Side-chain edits in a minibinder against a gamma-glutamylcyclotransferase family protein

A loop tyrosine, flanked by a proline and a lysine, marks the site examined here on a gamma-glutamylcyclotransferase family protein from Henriciella sp. The target sequence may represent a single domain, and the minibinder was 63 residues long. All structures and binding outcomes described here were computed, and none was measured.

Target: MSTKTVKQDVPAARLYFAYGSNLKTEQLEKRVGPVEPVALARLDDYKLVFNRRGSYRPGGVASIKPYKASTVYGVVFKLGEEAFSKLDEIEDPAAYERVPLTVTTEDGKPLRCQTYVAFPQGYFPPSPAYLDIIREGAREHGLPPDYVRALGRRQVLQEAA

Starting binder: MTVYFFDDDGEPEEMTPEMLRIMAELVKASRHPEARLAYYREYFRRRGLDELFEEFEREFRAL

In silico complex, binder last:
């Protein structure tokens, strides 16, 4: 029996874990071309945060951070060959960095993929409109109802009367 | 084990050694680990969390 060492990125390098507004497939495809949702997934011991000021909209934009006993749900999309280059530009390298991580699919299997994590600035409540996009994407893919409900109860940027 | 309140959502929170290790692994796997570490150094410094950053850097260097 020969010993085999594997040090290369697997073909799953085209797998993208979305947890923010790119959960909405229409938006993601407008940004990067055709995509295929391949799994619903979770990221255990992380929480969804709004920790950076948005560049194009009022309020905070979504990111994730380690947090004991919390879970972020999302969708793993298979992307086209140039899609990550497009996402890198859209997510602004000064604001977000692409990182590899392993998520857990609904049937408990690990799946290595890429995601984007913001450089934190503090806490900035999301605008209602931005949060609605995230909730629409979460409903589109059938993320857990309790998770979608919890998204709807997050503090949002207050609008002046 | 060092426990800090790290108010990232406007709520007090605990930052355990396990969570620091996970964060260090994330930063180590990023495309520019040293630059991202330097960003966190300044981020924690502005918040008065220098001791937390020192633990985070120890975890990062140990990987």
């Amino acid at each position: 029996m020969s010993t085999k060492t594997v040090k290369q990125d697997v073909p799953a390098a085209r797998l993208y874990f979305a947890y923010g507004s790119n959960l909405k497939t229409e938006q993601l495809e407008k940004r990067v071309g055709p995509v295929e949702p391949v799994a619903l997934a979770r990221l255990d011991d992380y929480k969804l945060v709004f920790n950076r000021r948005g560049s194009y909209r009022p309020g905070g934009v979504a990111s994730i951070k380690p947090y004991k006993a919390s879970t972020v749900y999302g969708v793993v999309f298979k992307l086209g060959e140039e899609a990550f280059s497009k996402l890198d530009e859209i997510e602004d390298p000064a604001a977000y960095e692409r990182v590899p991580l392993t998520v857990t699919t609904e049937d408990g299997k690990p799946l290595r993929c890429q995601t984007y994590v913001a450089f934190p600035q503090g806490y900035f409540p999301p605008s209602p409109a931005y949060l609605d996009i995230i909730r629409e994407g979460a409903r589109e893919h059938g993320l857990p109802p309790d998770y979608v409900r919890a998204l709807g109860r997050r503090q949002v940027l207050q609008e002046a009367a | 084990m060092t426990v800090y309140f790290f108010d990232d959502d406007g709520e007090p929170e605990e930052m355990t050694p396990e969570m620091l290790r996970i964060m260090a692994e994330l930063v180590k796997a990023s495309r520019h680990p040293e630059a991202r570490l330097a960003y966190y150094r300044e981020y924690f410094r502005r918040r008065g969390l220098d001791e937390l950053f020192e633990e985070f850097e120890r975890e990062f260097r140990a990987l």

In the starting model, acidic residues on the binder's two strands and their connecting loop faced target K47, K65 and R154. Binder helix 1 lay across target Y46, P66, Y67, K68, V99 and V117. The following loop met target E97, and helix 2 covered target F119 to Q121. Each round edited the current lead, initially the starting binder, and was compared with it.

In round 1, D9E was predicted to strengthen the complex. The aspartate, in the binder's interstrand loop, already formed salt bridges with target K47 and R154. Glutamate kept these and also rested against target Y123, so its extra methylene probably added contact without sacrificing charge pairing. This variant became the current lead.

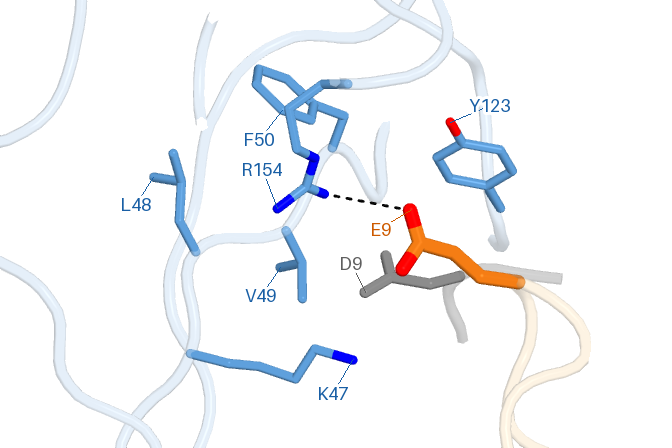
D9E near target K47, Y123 and R154, with the old side chain gray, the new one orange and target residues blue. Throughout, dashed lines are the polar contacts of just the one model drawn; the text follows the consensus of the predictions, so the two can differ.

In round 2, I22R disfavored binding in the model. The helix 1 isoleucine had lain against target Y46 and P66. Arginine kept P66, paired with target D45 and hydrogen-bonded to the backbone of target D44, but left Y46. Binder M19 and R36 also lost contacts. The new polar bonds apparently did not repay these losses.

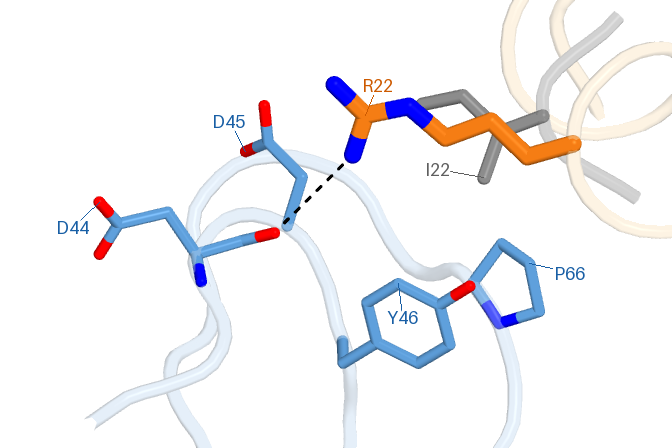
I22R with target D44, D45, Y46 and P66.

For the D7E+E9R variant of round 3, binding was expected to be weaker than the current lead's. On binder strand 1, the salt bridge from position 7 to target K47 dwindled to a marginal contact. R9 only grazed target Y123, the bridges to target K47 and R154 were gone, and the binder moved. Charge reversal beside basic residues was a plausible cause, although neither edit was isolated.

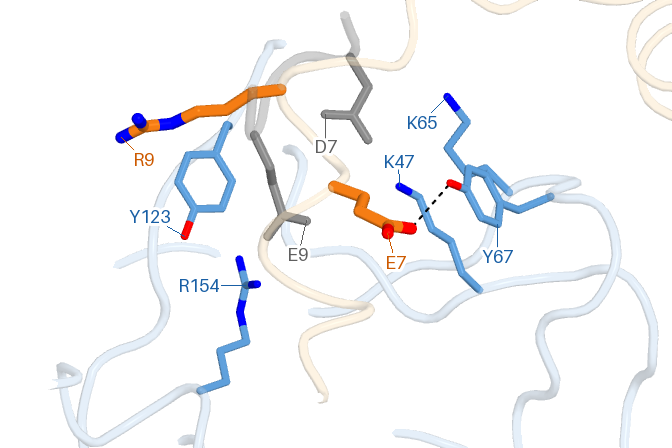
D7E+E9R with target K47, K65, Y67, Y123 and R154.

With P12V in round 4, predicted binding fell sharply. The proline on binder strand 2 had made a backbone hydrogen bond to target Y67, whereas valine held no lasting contact. Proline's ring restricts the backbone and may have kept this strand in position for the bond.

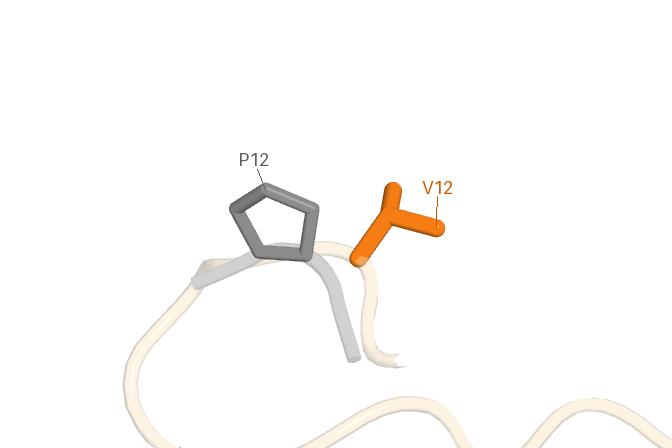
P12V, with no target residue near enough to be drawn.

The computed result for E13R in round 5 was no real difference in affinity. This strand 2 glutamate had paired with target K65 and touched target Y67. Arginine brought a positive charge near K65, but lay against both residues and hydrogen-bonded to the backbone of target P66. Binder D7 took over the pairing with K65, perhaps compensating. The edit was not kept.

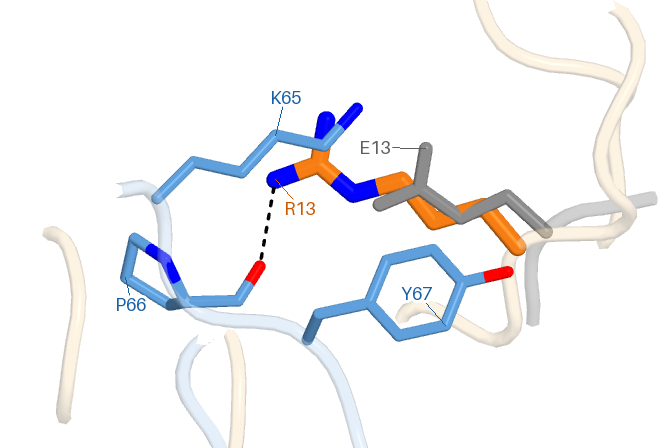
E13R with target K65, P66 and Y67.

In round 6, R31K was expected to weaken the complex. In the loop after binder helix 1, lysine preserved the backbone hydrogen bond to target E97 and remained near the positive charge of target R98. It lost arginine's salt bridge to target D88 and its close fit against R98, which probably explained the decline.

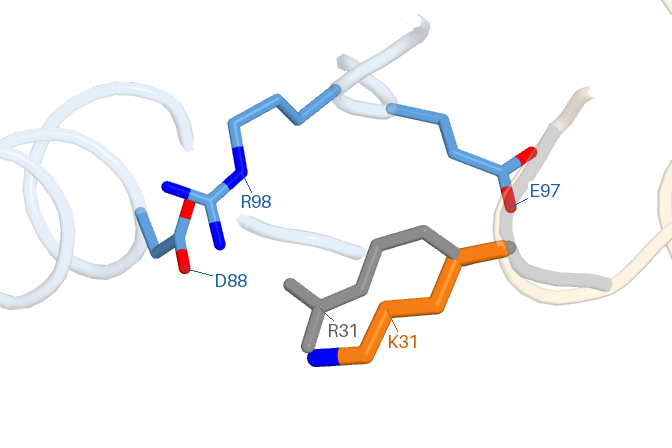
R31K with target D88, E97 and R98.

Applied to the current lead in round 7, E9I strongly disfavored modelled binding. Isoleucine kept none of the glutamate's contacts with target K47, R154 and Y123, and the binder was displaced. A branched, uncharged side chain seemed poorly suited to this basic patch.

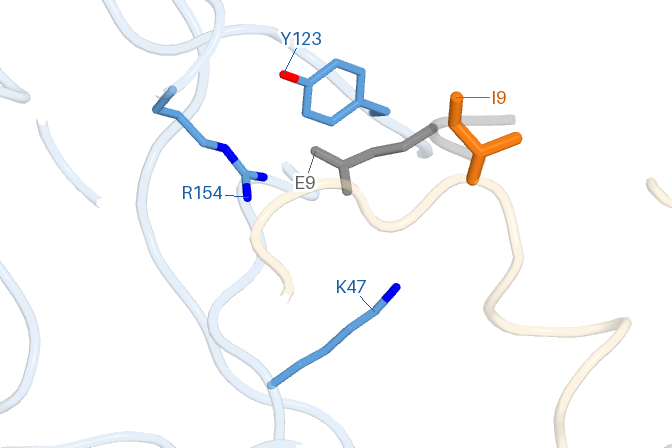
E9I with target K47, Y123 and R154.

For I22K+R31K+H32R in round 8, predicted binding was stronger than the current lead's. Binder K22 kept target P66 but left Y46, K31 gave up the bridge to target D88, and R32 traded histidine's backbone bond to target E97 for contact with target F119. Elsewhere, binder D7 gained a hydrogen bond to target Y67 and binder E14 reached target K68, while contacts with target V99 and P100 lapsed. R31K alone had been unfavorable, so the gain presumably came from the other edits or their combination. All three were carried forward.

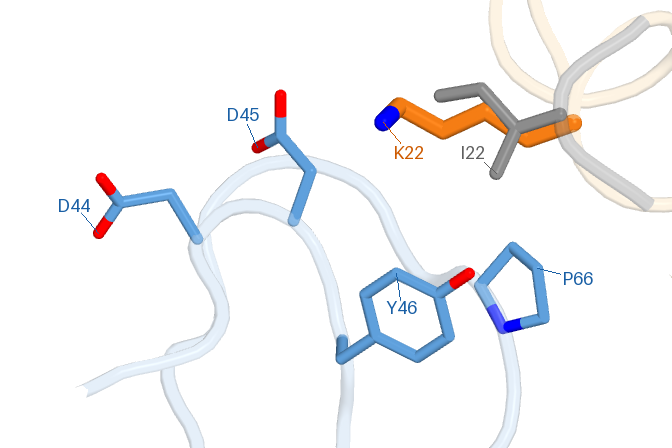
I22K with target D44, D45, Y46 and P66.

With E11D+E13A+K31L in round 9, computed binding dropped steeply. On binder strand 2, D11 formed a salt bridge with target K47, which the glutamate had only brushed, while A13 lost the bridge to target K65. Binder L31 kept the backbone bond to target E97. The contacts of binder D7 with target Y67 and binder E14 with target K68 disappeared, suggesting a looser hold by the strands.

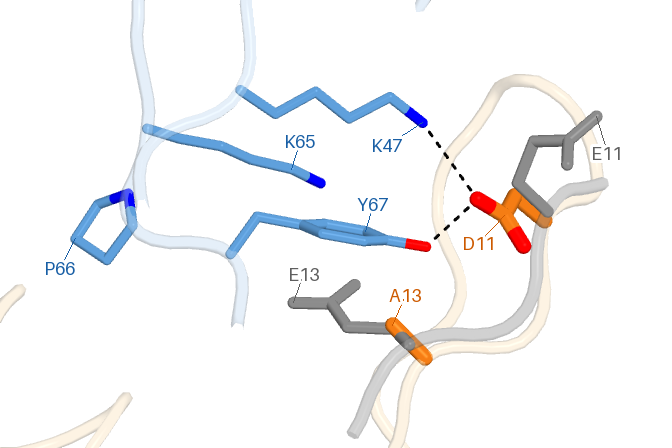
E11D+E13A with target K47, K65, P66 and Y67.

Round 10, E11H+M19I, gave a large predicted loss in affinity. Binder H11 lost the glutamate's faint contacts with target K47 and Y67. On helix 1, I19 retained target P66, Y67 and K68 but not D45. Binder S30 and R32 also let go of target E97 and F119, respectively. The small local changes did not readily explain so large a loss.

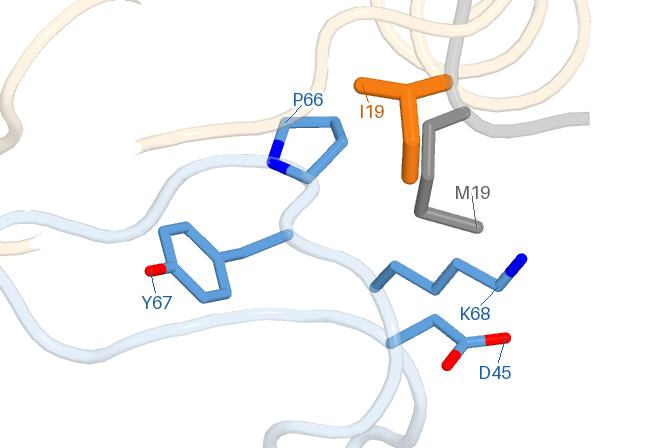
M19I with target D45, P66, Y67 and K68.

In round 11, E9M+K31Y+R32Y was predicted to weaken the complex greatly. Binder M9 still touched target Y123 but could not form salt bridges with target K47 and R154. Binder Y31 added a hydrogen bond to target R98, and Y32 exchanged target F119 for a backbone bond to target E97. The binder repositioned, and its D7 and P12 lost their bonds to target Y67. The result was consistent with a need for an acid at position 9, without isolating it.

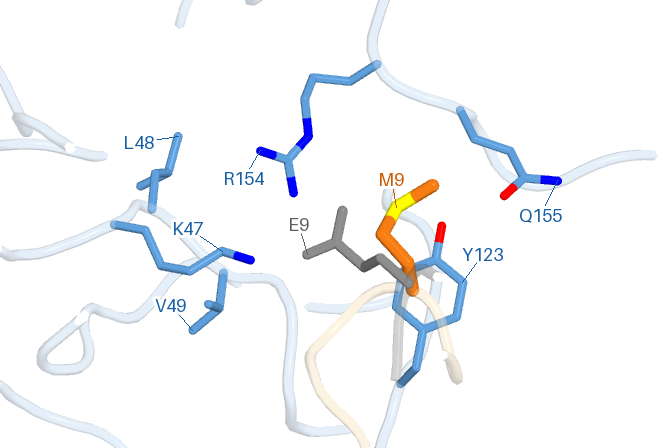
E9M with target K47, Y123 and R154.

Applied in round 12, M19I+R36W was binding-neutral in the model. Binder I19 reproduced the methionine's contacts. On helix 2, R36 had paired with target E97, hydrogen-bonded to the backbone of target V117 and A118, and touched target F119. Tryptophan instead spread over target V117 to P120, so broad nonpolar contact may have replaced the polar bonds. The current lead was retained.

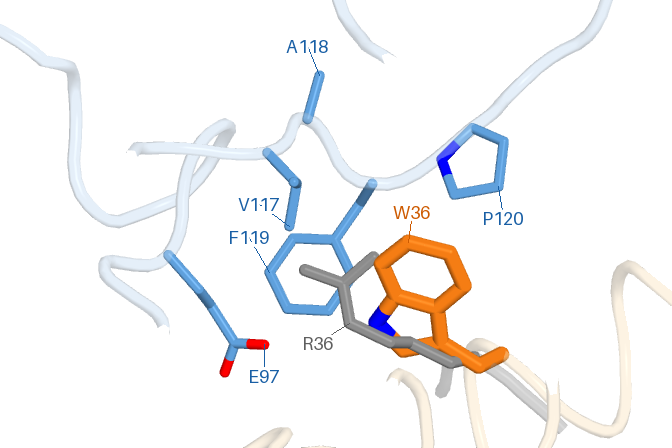
R36W with target E97, V117, A118, F119 and P120.

For E9D+R32N in round 13, expected binding was far weaker than the current lead's. The shorter acid at binder position 9 kept target R154 and Y123 but missed K47. Binder N32 left target F119 and scarcely reached target E97, and binder D7 and P12 lost their bonds to target Y67. The direction agreed with round 1, though either shortened side chain could have contributed.

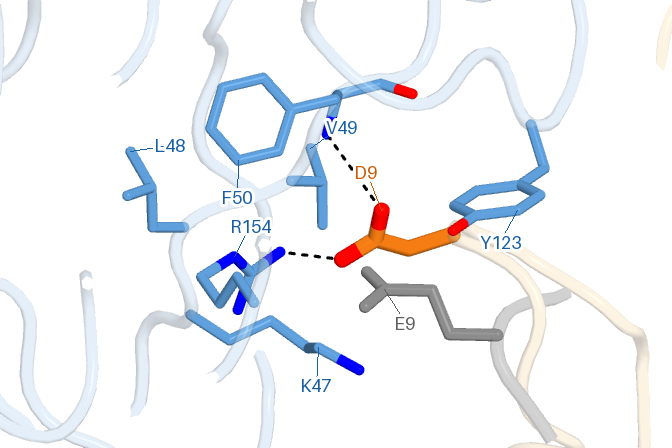
E9D with target K47, Y123 and R154.

With D8S in round 14, predicted binding went down markedly. The aspartate in the binder's interstrand loop had rested against target Y123, which serine only skimmed. The binder settled differently, and its D7 lost target K47 and Y67. D8 may therefore have mattered by shaping the loop or adding negative charge near the basic patch.

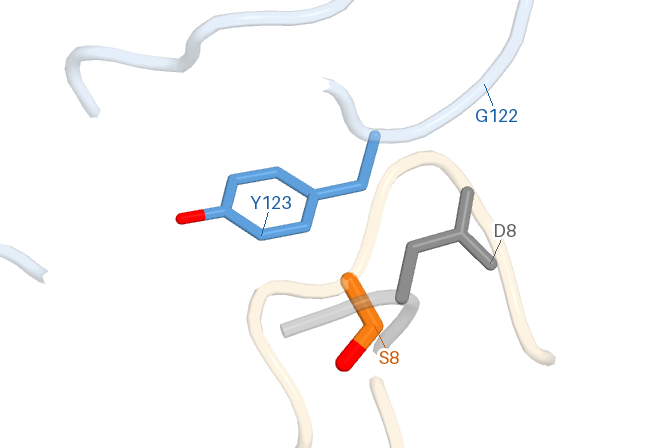
D8S with target G122 and Y123.

The prediction for E11R+L26I in round 15 was a large loss in affinity. Binder R11 made no persistent contact, and on helix 1, I26 touched target Y46, P66 and V99 in place of V117. Binder E9 lost its bridge to target K47, and binder D7 lost target Y67. An added positive charge may have unsettled the acidic strands, although the helix edit could not be excluded.

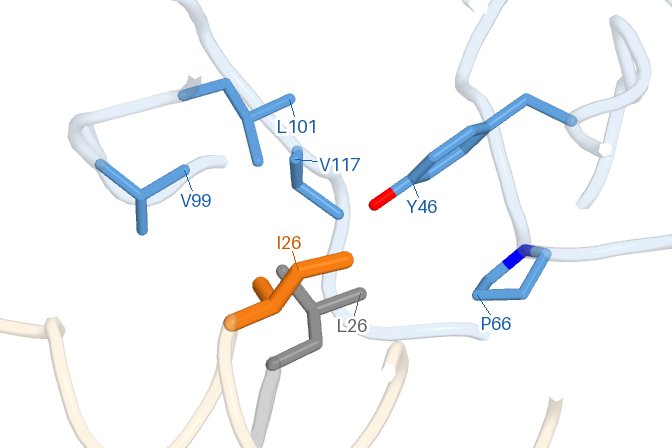
L26I with target Y46, P66, V99 and V117.

In round 16, M19L+A35G+R36K was expected to weaken the complex substantially. Binder L19 lost target D45, and on helix 2, G35 lost alanine's slight contact with target F119. Binder K36 kept F119, but had neither arginine's polar bonds nor the broad contact of tryptophan. The binder moved, and its D7 left target K47 and Y67. Glycine may also have destabilized the helix.

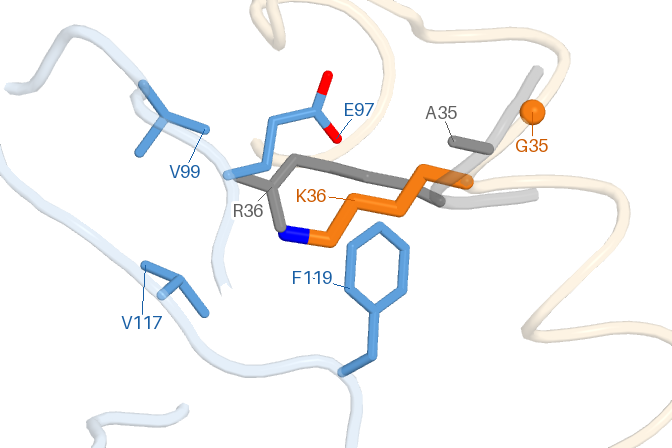
A35G+R36K with target E97, V99, V117 and F119, the old binder being superposed on the new pose.

Applied in round 17, E13K+M19I+S30V disfavored predicted binding. Binder K13 replaced the bridge to target K65 with a nearby positive charge, and I19 lost target D45. In the loop, binder V30 touched target E97 and V99 but lacked serine's hydrogen bond to E97, and binder K31 lost its backbone bond there too. Since E13R had been tolerated, charge reversal alone was an unconvincing explanation, and weaker bonding to E97 may have contributed.

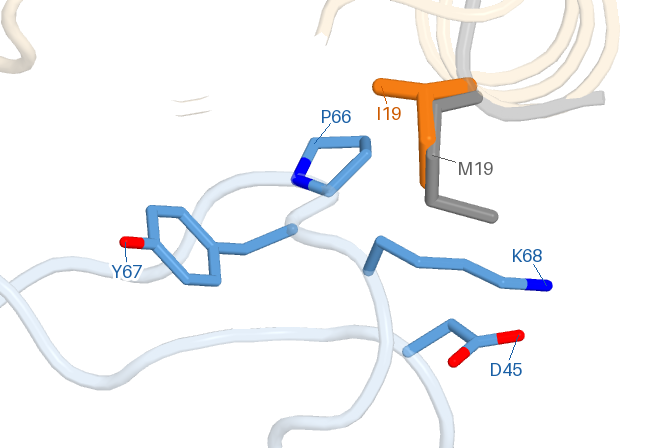
M19I with target D45, P66, Y67 and K68.

For M19I+F56L in round 18, computed binding was stronger than the current lead's. Binder I19 covered target D45, P66, Y67 and K68 as methionine had, and binder K22 gained contact with D45. Position 56, on binder helix 3, had no stable target contact before or after. The contacts explained little, and an effect on the binder's own fold was possible. Both edits were carried forward.

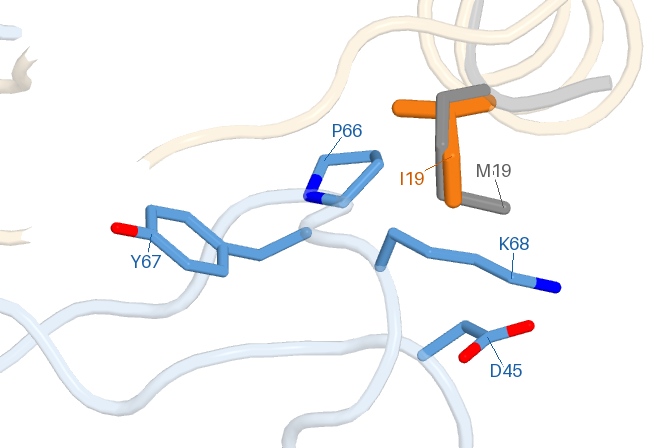
M19I with target D45, P66, Y67 and K68.

With I19R in round 19, modelled binding fell heavily. Arginine kept target Y67 and K68 but lost D45 and P66, while binder D7 lost Y67 and binder D8 left target Y123. A long, positive side chain probably fitted poorly over the proline and beside the lysine.

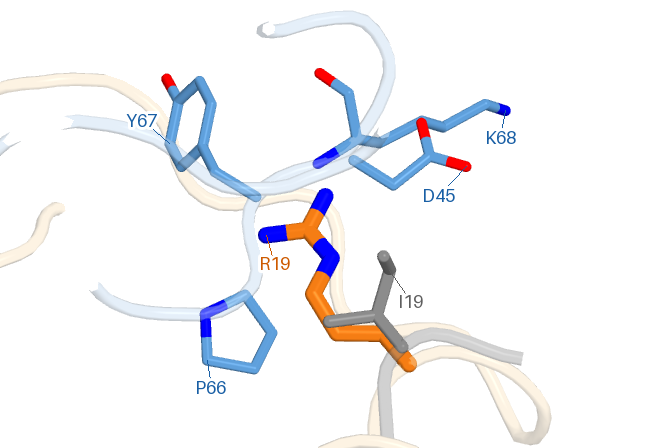
I19R with target D45, P66, Y67 and K68.

The best design was that of round 18, carrying D9E+M19I+I22K+R31K+H32R+F56L. It was predicted to bind far better than the starting binder, and its interface was modelled with confidence.

Final binder: MTVYFFDDEGEPEEMTPEILRKMAELVKASKRPEARLAYYREYFRRRGLDELFEELEREFRAL

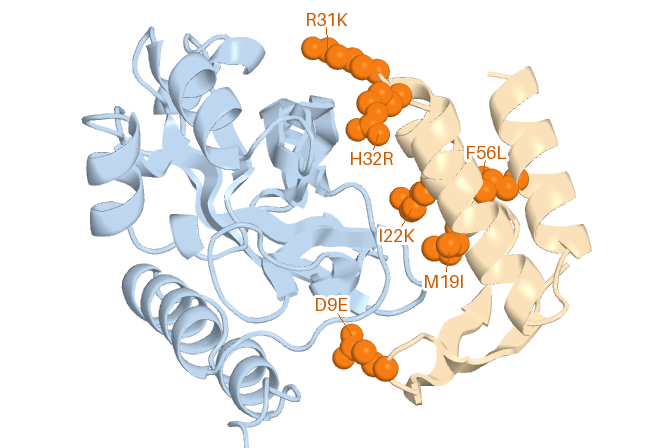
The final complex, with the target pale blue, the binder pale orange and side chains that differ from the start as orange spheres.

The predictions favored an acidic binder loop facing target K47, R154 and Y123. Glutamate suited binder position 9 better than aspartate, and every variant with a nonpolar or basic residue there fared worse. Binder D8 and P12 were worth preserving, as each single replacement was very costly. The hold of binder D7 on target Y67 was lost in many weaker variants. Binder position 13 tolerated arginine, whereas every replacement of E11 occurred in a much weaker combination.

Over target P66 and Y67, the models favored a nonpolar residue at binder position 19, isoleucine or methionine, and disfavored arginine. Binder position 22 accepted lysine in combination, but arginine alone was unfavorable. Around target E97 and V117 to P120, the favored design supplied hydrogen bonds from binder S30 and the backbone of position 31, with R32 against target F119. Binder position 36 appeared to suit a large side chain, either arginine for polar bonds or tryptophan for surface coverage, although these preferences rested on combined edits. Above all, the predictions argued against gaining a local contact at the expense of the binder's hold on target K47 and Y67.